Side-chain requirements of a minibinder at the β-sheet of RaiA

A leucine sits on a β-strand just beyond a charged loop in the ribosome-associated translation inhibitor RaiA of the Bacteroidota/Chlorobiota group. The surrounding surface, a mixture of aliphatic and charged side chains, was the target for a series of variants of a 68-residue helical minibinder.

Target sequence: MKITITSRHFKAHETLTAEIESKLNDLSKYNEEILHADVILSYEKPTHSIKISEILVKLKDKLLTAKESDDDFSKSFDKALSKIENQLLKHKDKINSRKHEAQRSSN

Starting binder sequence: MTRRERARALYNEARRLIRKYKIKSEGITDKMNYAKDQVKTAETDEELDELIEFLEQALKDLKEIIAQ

In silico complex, binder last:
Amino acid sequence: MKITITSRHFKAHETLTAEIESKLNDLSKYNEEILHADVILSYEKPTHSIKISEILVKLKDKLLTAKESDDDFSKSFDKALSKIENQLLKHKDKINSRKHEAQRSSN
Amino acid sequence: MTRRERARALYNEARRLIRKYKIKSEGITDKMNYAKDQVKTAETDEELDELIEFLEQALKDLKEIIAQ
């Protein structure tokens, strides 16, 4: 899995980037076809007290995204990662849940 | 204007801002490539509404980057 971490207008400490890479590599347990994972770390202007982590996970035919904020990048990343994990689980269960598509056509 | 036409217009505006301000991020690129595909392939009004919201958020994010 290719991993890219982007820090907008700052340099992230190596301990944070190593934590992010380790946790992203664990996503392979949900889906072996993950092509690319991007993490974008940023601050909300005009203050740097709100730290934003955005995660994009590219599958063959789908892009999963989550964006969360907190007072610490590790916290905002963990919140975004949890949402990505839930989306991966739903995507993996898609074949077993195909009857839900028929419900959408009745409206 | 149809939902698909609206999504395409939002997509085109996002690409214009990226080019004009030379915004470089694989996150933005991946979002734009996904949106380009979804404008063609989304099937329901709900999927198109979700795509419109996705693009509106992407435009908001782009404008915040430009303002920095």

All structures were computed, so every effect on binding is a prediction rather than a measurement. Each step was compared with the baseline, the best design up to that point.

The first step combined Asp30Leu in helix 2 with Glu50Asp in helix 3, and predicted binding was stronger. Whereas the starting design had no reliable placement on the target, Leu30 now rested against target Asp38 and Leu56, and Asp50 formed a salt bridge with target Lys62. Replacing a carboxylate near Asp38 with a hydrophobic group plausibly helped, although this step did not separate the two substitutions. Both entered the baseline.

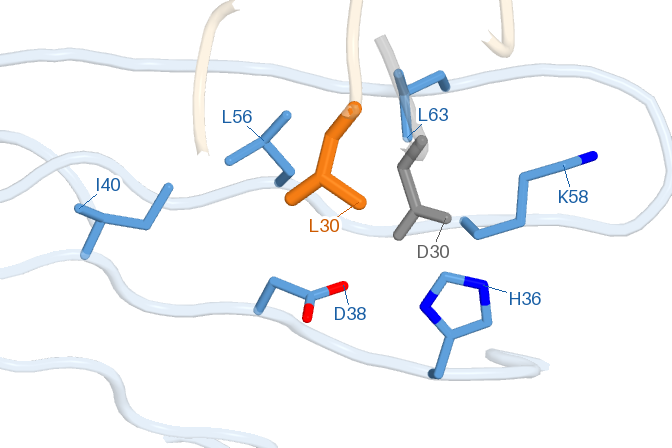
Asp30Leu near target Asp38, Ile40 and Leu56, with the old side chain gray, the new one orange and target residues blue. Here and below, any dashes link polar atoms that lie close in one sampled model; a bond that most other predictions lack is treated as absent in the text.

Lys31Ile, in helix 2, made predicted binding far weaker. The lysine had paired with target Glu54 while lying against target Leu56 and Thr65, and the variant could not be placed with confidence. A short, branched hydrocarbon presumably could not replace a side chain offering both a long nonpolar stem and a terminal charge.

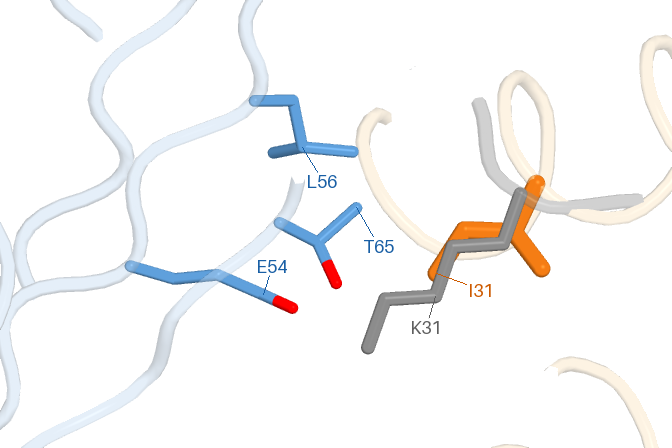
Lys31Ile laid onto the earlier design's pose, with target Glu54, Leu56 and Thr65.

With Lys31Tyr, predicted binding was also much weaker, and no dependable pose emerged. Tyrosine has length and a polar tip but cannot form the salt bridge to target Glu54. Both replacements thus suggested a need for the charge or flexibility of Lys31, which was retained.

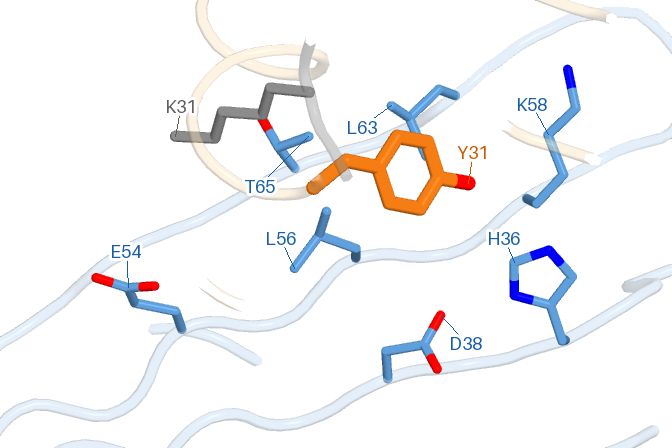
Lys31Tyr among target residues including Glu54, Leu56 and Thr65.

Tyr34Leu, a turn further along helix 2, weakened predicted binding greatly. The tyrosine had lain against target Lys62 and Leu63, whereas the leucine variant lacked a well-defined binding mode. Hydrophobic character alone appeared insufficient here, and Tyr34 stayed.

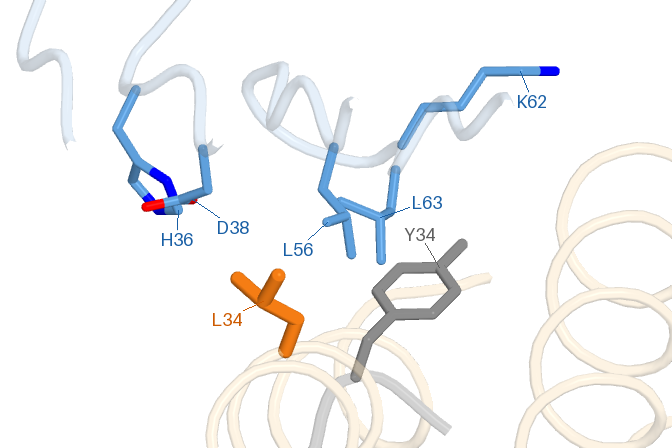
Tyr34Leu with target Leu56, Lys62 and Leu63.

Glu46Gln, in helix 3, left predicted binding about the same and was not adopted. A salt bridge to target Lys94 gave way to glancing contact with Lys94 and Arg98 on the target helix. Elsewhere, binder Tyr34 gained packing against target Lys58, and binder Asp61 no longer sat close to the like charge of target Glu54, changes that may have offset the loss.

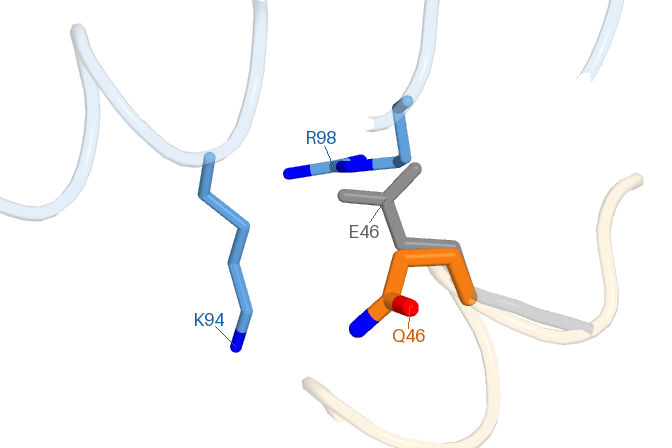
Glu46Gln beside target Lys94 and Arg98, with the old binder laid onto the new pose.

Predicted binding was far weaker after Leu30Phe. The leucine had fitted against target Asp38 and Leu56, but no convincing complex was obtained with phenylalanine. The larger, rigid ring may not have fitted between helix 2 and the sheet, and the baseline kept Leu30.

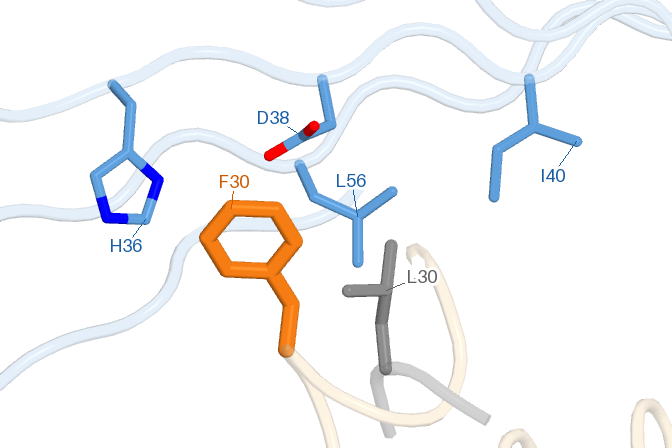
Leu30Phe with target His36, Asp38, Ile40 and Leu56.

Glu64Arg, late in helix 3, had no appreciable effect on predicted binding. The glutamate had only grazed target Lys67, and the arginine only grazed target Glu44. Each lay near an opposite charge but probably engaged it too loosely to matter, and the substitution was set aside.

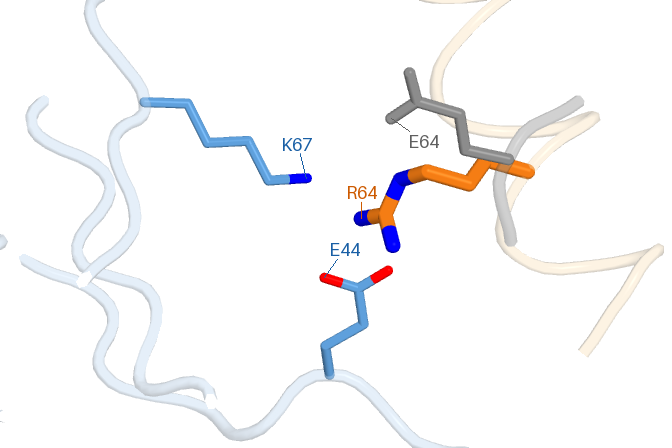
Glu64Arg with target Glu44 and Lys67.

Phe54Ile, in the middle of helix 3, made predicted binding much stronger. Both side chains packed against target Leu63, so the contacts alone did not explain the gain. One possibility is that the smaller aliphatic group let the helix settle more snugly against the strand. Ile54 was carried forward.

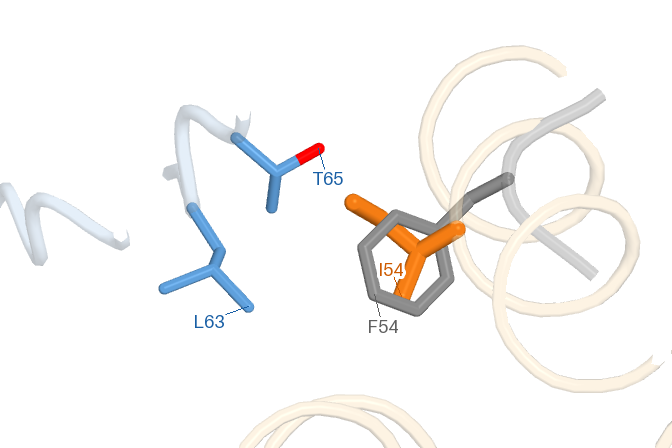
Phe54Ile beside target Leu63 and Thr65.

Glu26Asp in helix 2, together with Gln68Glu at the C-terminus, gave weaker predicted binding. Asp26 kept the salt bridge to target Arg8 and the contact with target Ile40, while other packing shifted from target Thr6 to Arg8. Binder residue 68 merely brushed target Lys45 in either form. These small changes offered no clear cause, and neither substitution was kept.

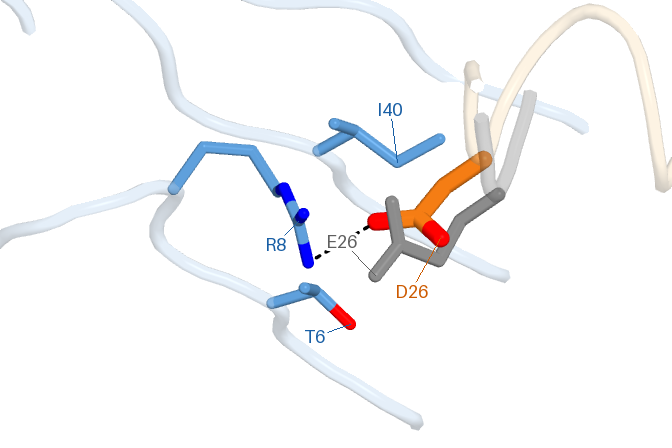
Glu26Asp with target Thr6, Arg8 and Ile40.

Lys24Glu, in the loop before helix 2, left predicted binding essentially unchanged. Either residue hydrogen-bonded to target Arg8 through its backbone, which probably explains why reversing the side-chain charge was tolerated. Lys24 remained.

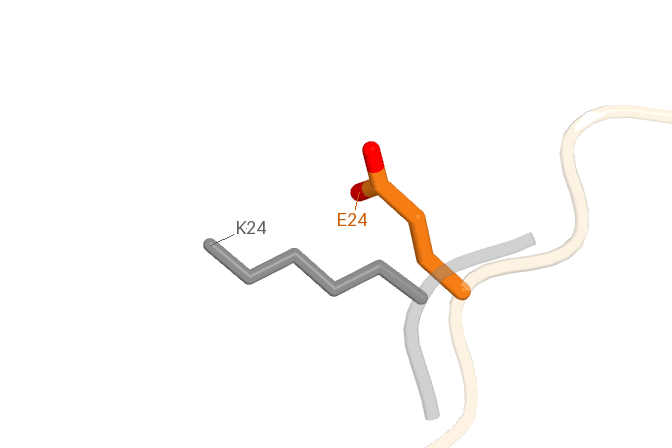
Lys24Glu, with no target residue close enough to be drawn.

Tyr34Gln weakened predicted binding and was discarded. The glutamine still touched target Leu63 and made a hydrogen bond to target Lys58, but the packing against target Lys62 disappeared, as did that of binder Ile54 against Leu63. The new polar contact apparently did not repay the lost nonpolar surface.

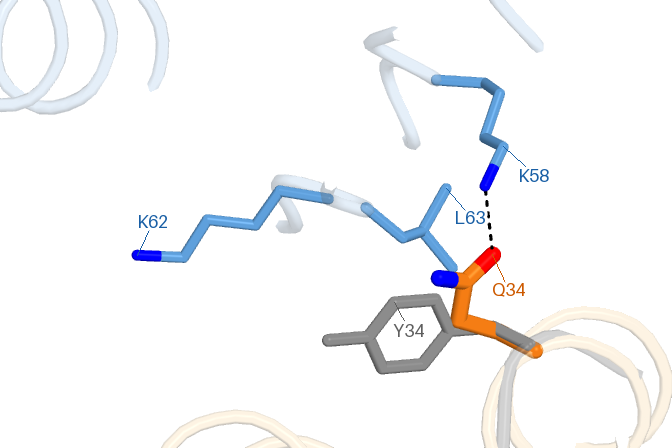
Tyr34Gln near target Lys58, Lys62 and Leu63.

When Glu26Asp was made alone, predicted binding was comparable to that of the baseline, which stood. The shorter acid lost contact with target Thr6 but preserved the interactions with target Arg8 and Ile40, and binder Lys31 gained packing against target Thr65. The earlier decline with the pair therefore seemed to reflect Gln68Glu or the combination.

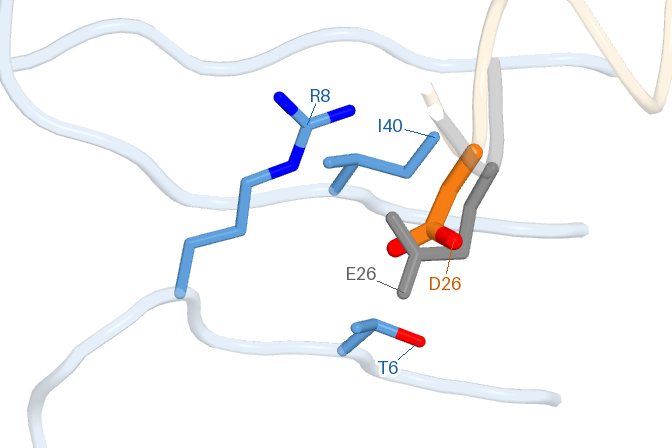
Glu26Asp beside target Thr6, Arg8 and Ile40.

Asp61Glu, in binder helix 3, made little difference to predicted binding and was not retained. The longer acid lost the salt bridge to target Lys67 and remained near the negative charge of target Glu54. That salt bridge may have been worth little, as is common for ion pairs exposed to water.

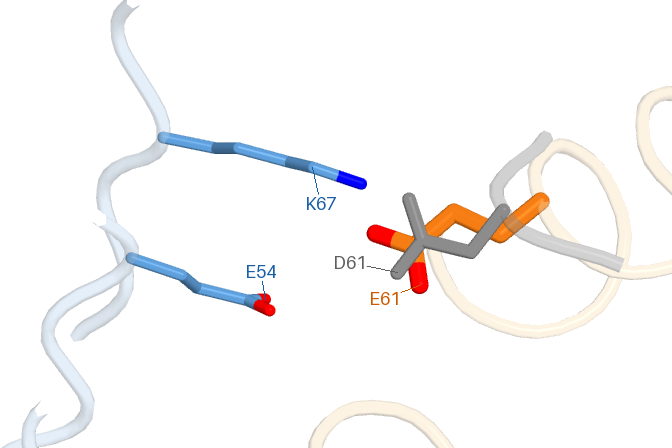
Binder Asp61Glu with target Glu54 and Lys67.

Predicted binding held level with Gln57Asp, also in helix 3. The glutamine had no persistent partner in this baseline, and the aspartate scarcely reached target Thr65. Little seemed to be gained or lost, and Gln57 stayed.

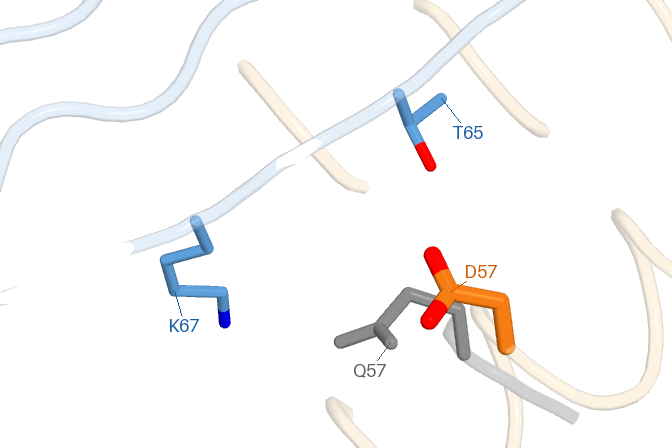
Gln57Asp near target Thr65 and Lys67.

Glu26Pro strengthened predicted binding. The glutamate had packed against target Thr6 and Ile40 and formed a salt bridge with target Arg8, whereas proline simply lay against Arg8 and Ile40. Proline is often favorable at the start of a helix, and it may have stiffened this end of helix 2 while supplying a compact nonpolar surface. Pro26 joined the baseline.

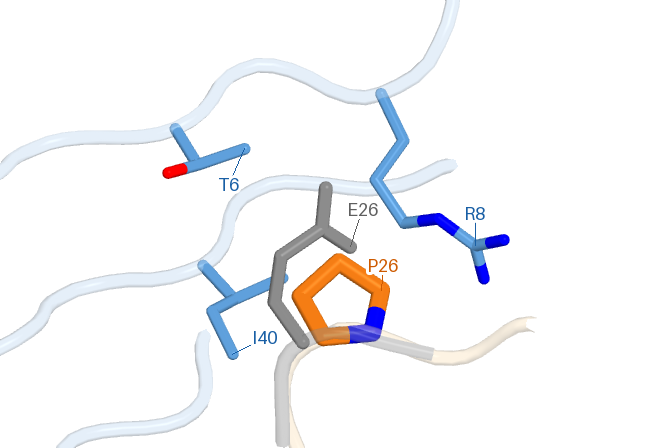
Glu26Pro with target Thr6, Arg8 and Ile40.

Combining Tyr34Val with Glu46Gln produced far weaker predicted binding, and both were dropped. Valine kept contact with target Lys58 and Leu63 but not Lys62, and binder Asp50 also stopped packing against that lysine. Gln46 lost the salt bridges to target Lys94 and Arg98. On the other hand, binder Lys31 gained contact with target Thr65, binder Glu64 paired with target Lys67, and binder Glu47 was no longer close to target Asp61. The earlier tolerance of Glu46Gln cast suspicion on valine, a poor helix former, but the baseline had since changed and neither substitution could be singled out.

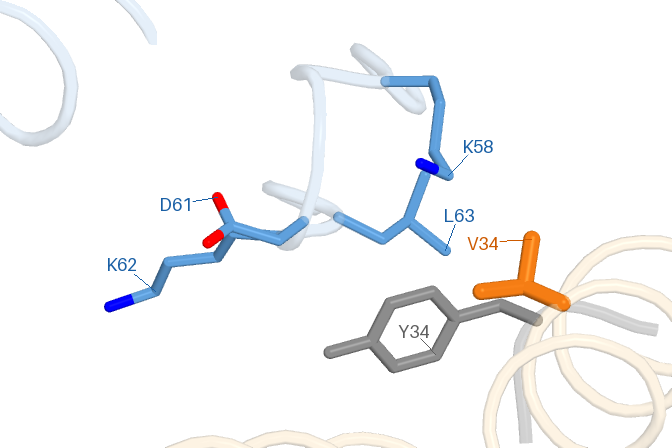
Tyr34Val with target Lys58, Asp61, Lys62 and Leu63.

Asp50Glu, which restored the starting residue in helix 3, led to weaker predicted binding. Both acids lay against target Lys62 and formed a salt bridge with it, so the contacts left the difference unexplained. The shorter aspartate may have held the lysine at a lower cost in flexibility. Asp50 was kept, and the result suggested that it had contributed in the first step.

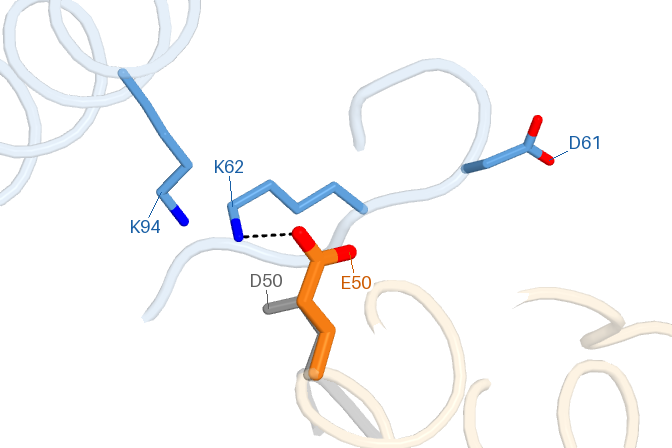
Asp50Glu near target Asp61, Lys62 and Lys94.

Tyr34Ser and Gln57Arg together left predicted binding much as it was, and were not carried forward. Serine touched target Leu63 but gave up target Lys58 and Lys62. Gln57 by now hydrogen-bonded to target Thr65, and arginine kept such a bond while also reaching that residue's backbone. Binder Lys31 gained packing against Thr65, and binder Glu64 a salt bridge to target Lys67. These gains may have compensated for the missing ring, although serine was never tested alone.

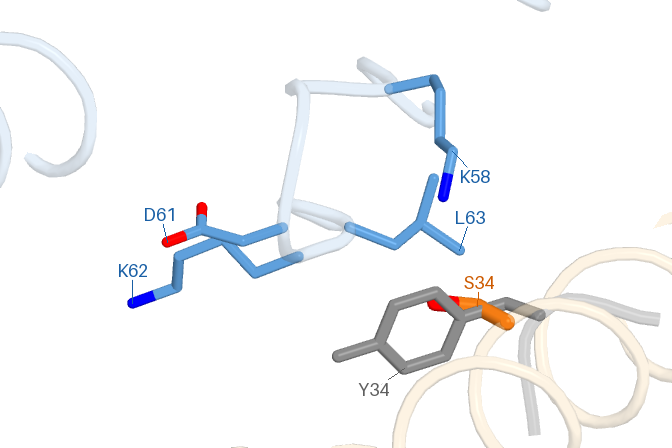
Tyr34Ser with target Lys58, Asp61, Lys62 and Leu63.

Ser25Pro in the loop and Glu64Asp in helix 3 jointly made predicted binding much weaker, and were rejected. Binder residue 25 remained at the fringe of target Arg8, and Asp64 lost a marginal contact with target Lys67. The backbone hydrogen bond from binder Lys24 to Arg8 also vanished, suggesting that proline had distorted the loop, though the two effects were not separated.

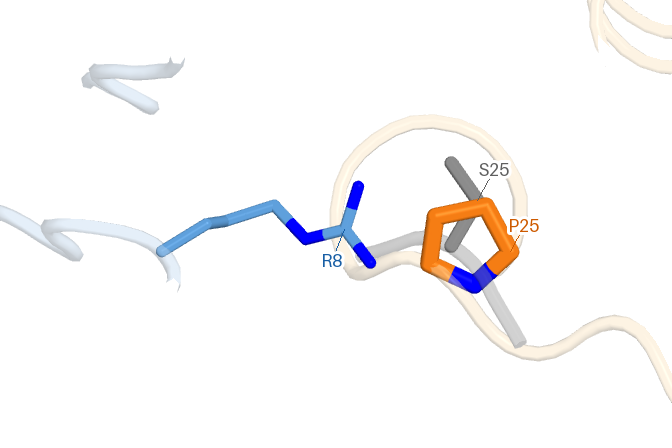
Ser25Pro beside target Arg8.

The best design overall carried Glu26Pro, Asp30Leu, Glu50Asp and Phe54Ile. Its predicted binding was far stronger than that of the starting design, and its interface was modelled with confidence.

Final binder sequence: MTRRERARALYNEARRLIRKYKIKSPGITLKMNYAKDQVKTAETDEELDDLIEILEQALKDLKEIIAQ

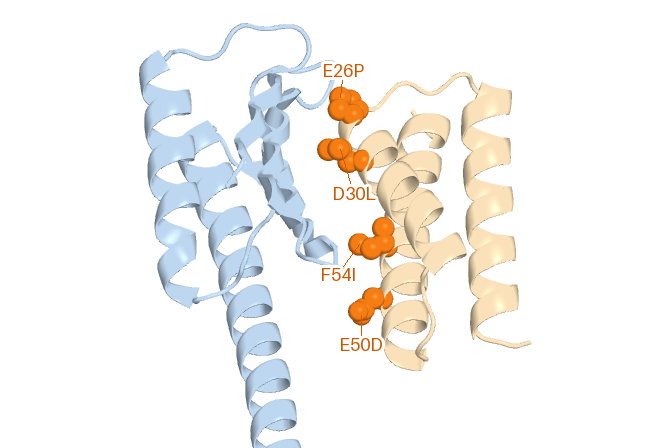
The final complex, with the target pale blue, the binder pale orange and side chains that differ from the start as orange spheres.

Taken together, the predictions favored moderately sized nonpolar side chains against the RaiA sheet: Pro26 on target Arg8 and Ile40, Leu30 on target Asp38 and Leu56, and Ile54 on target Leu63. Around these, they favored a long, positive Lys31 for target Glu54, a short, acidic Asp50 for target Lys62, and the ring of Tyr34 across target Lys58, Lys62 and Leu63, although serine was tolerated there alongside Arg57. They also appeared to favor a loop that presented the backbone of binder residue 24 to target Arg8.

The single substitutions tried at binder positions 24, 46, 57, 61 and 64 mattered little, even where a salt bridge was lost. The predictions argued against phenylalanine at 30 or 54, isoleucine or tyrosine at 31, leucine or glutamine at 34, and glutamate at 50. Valine at 34, proline at 25 and glutamate at 68 were also suspect, but each was seen only in combination.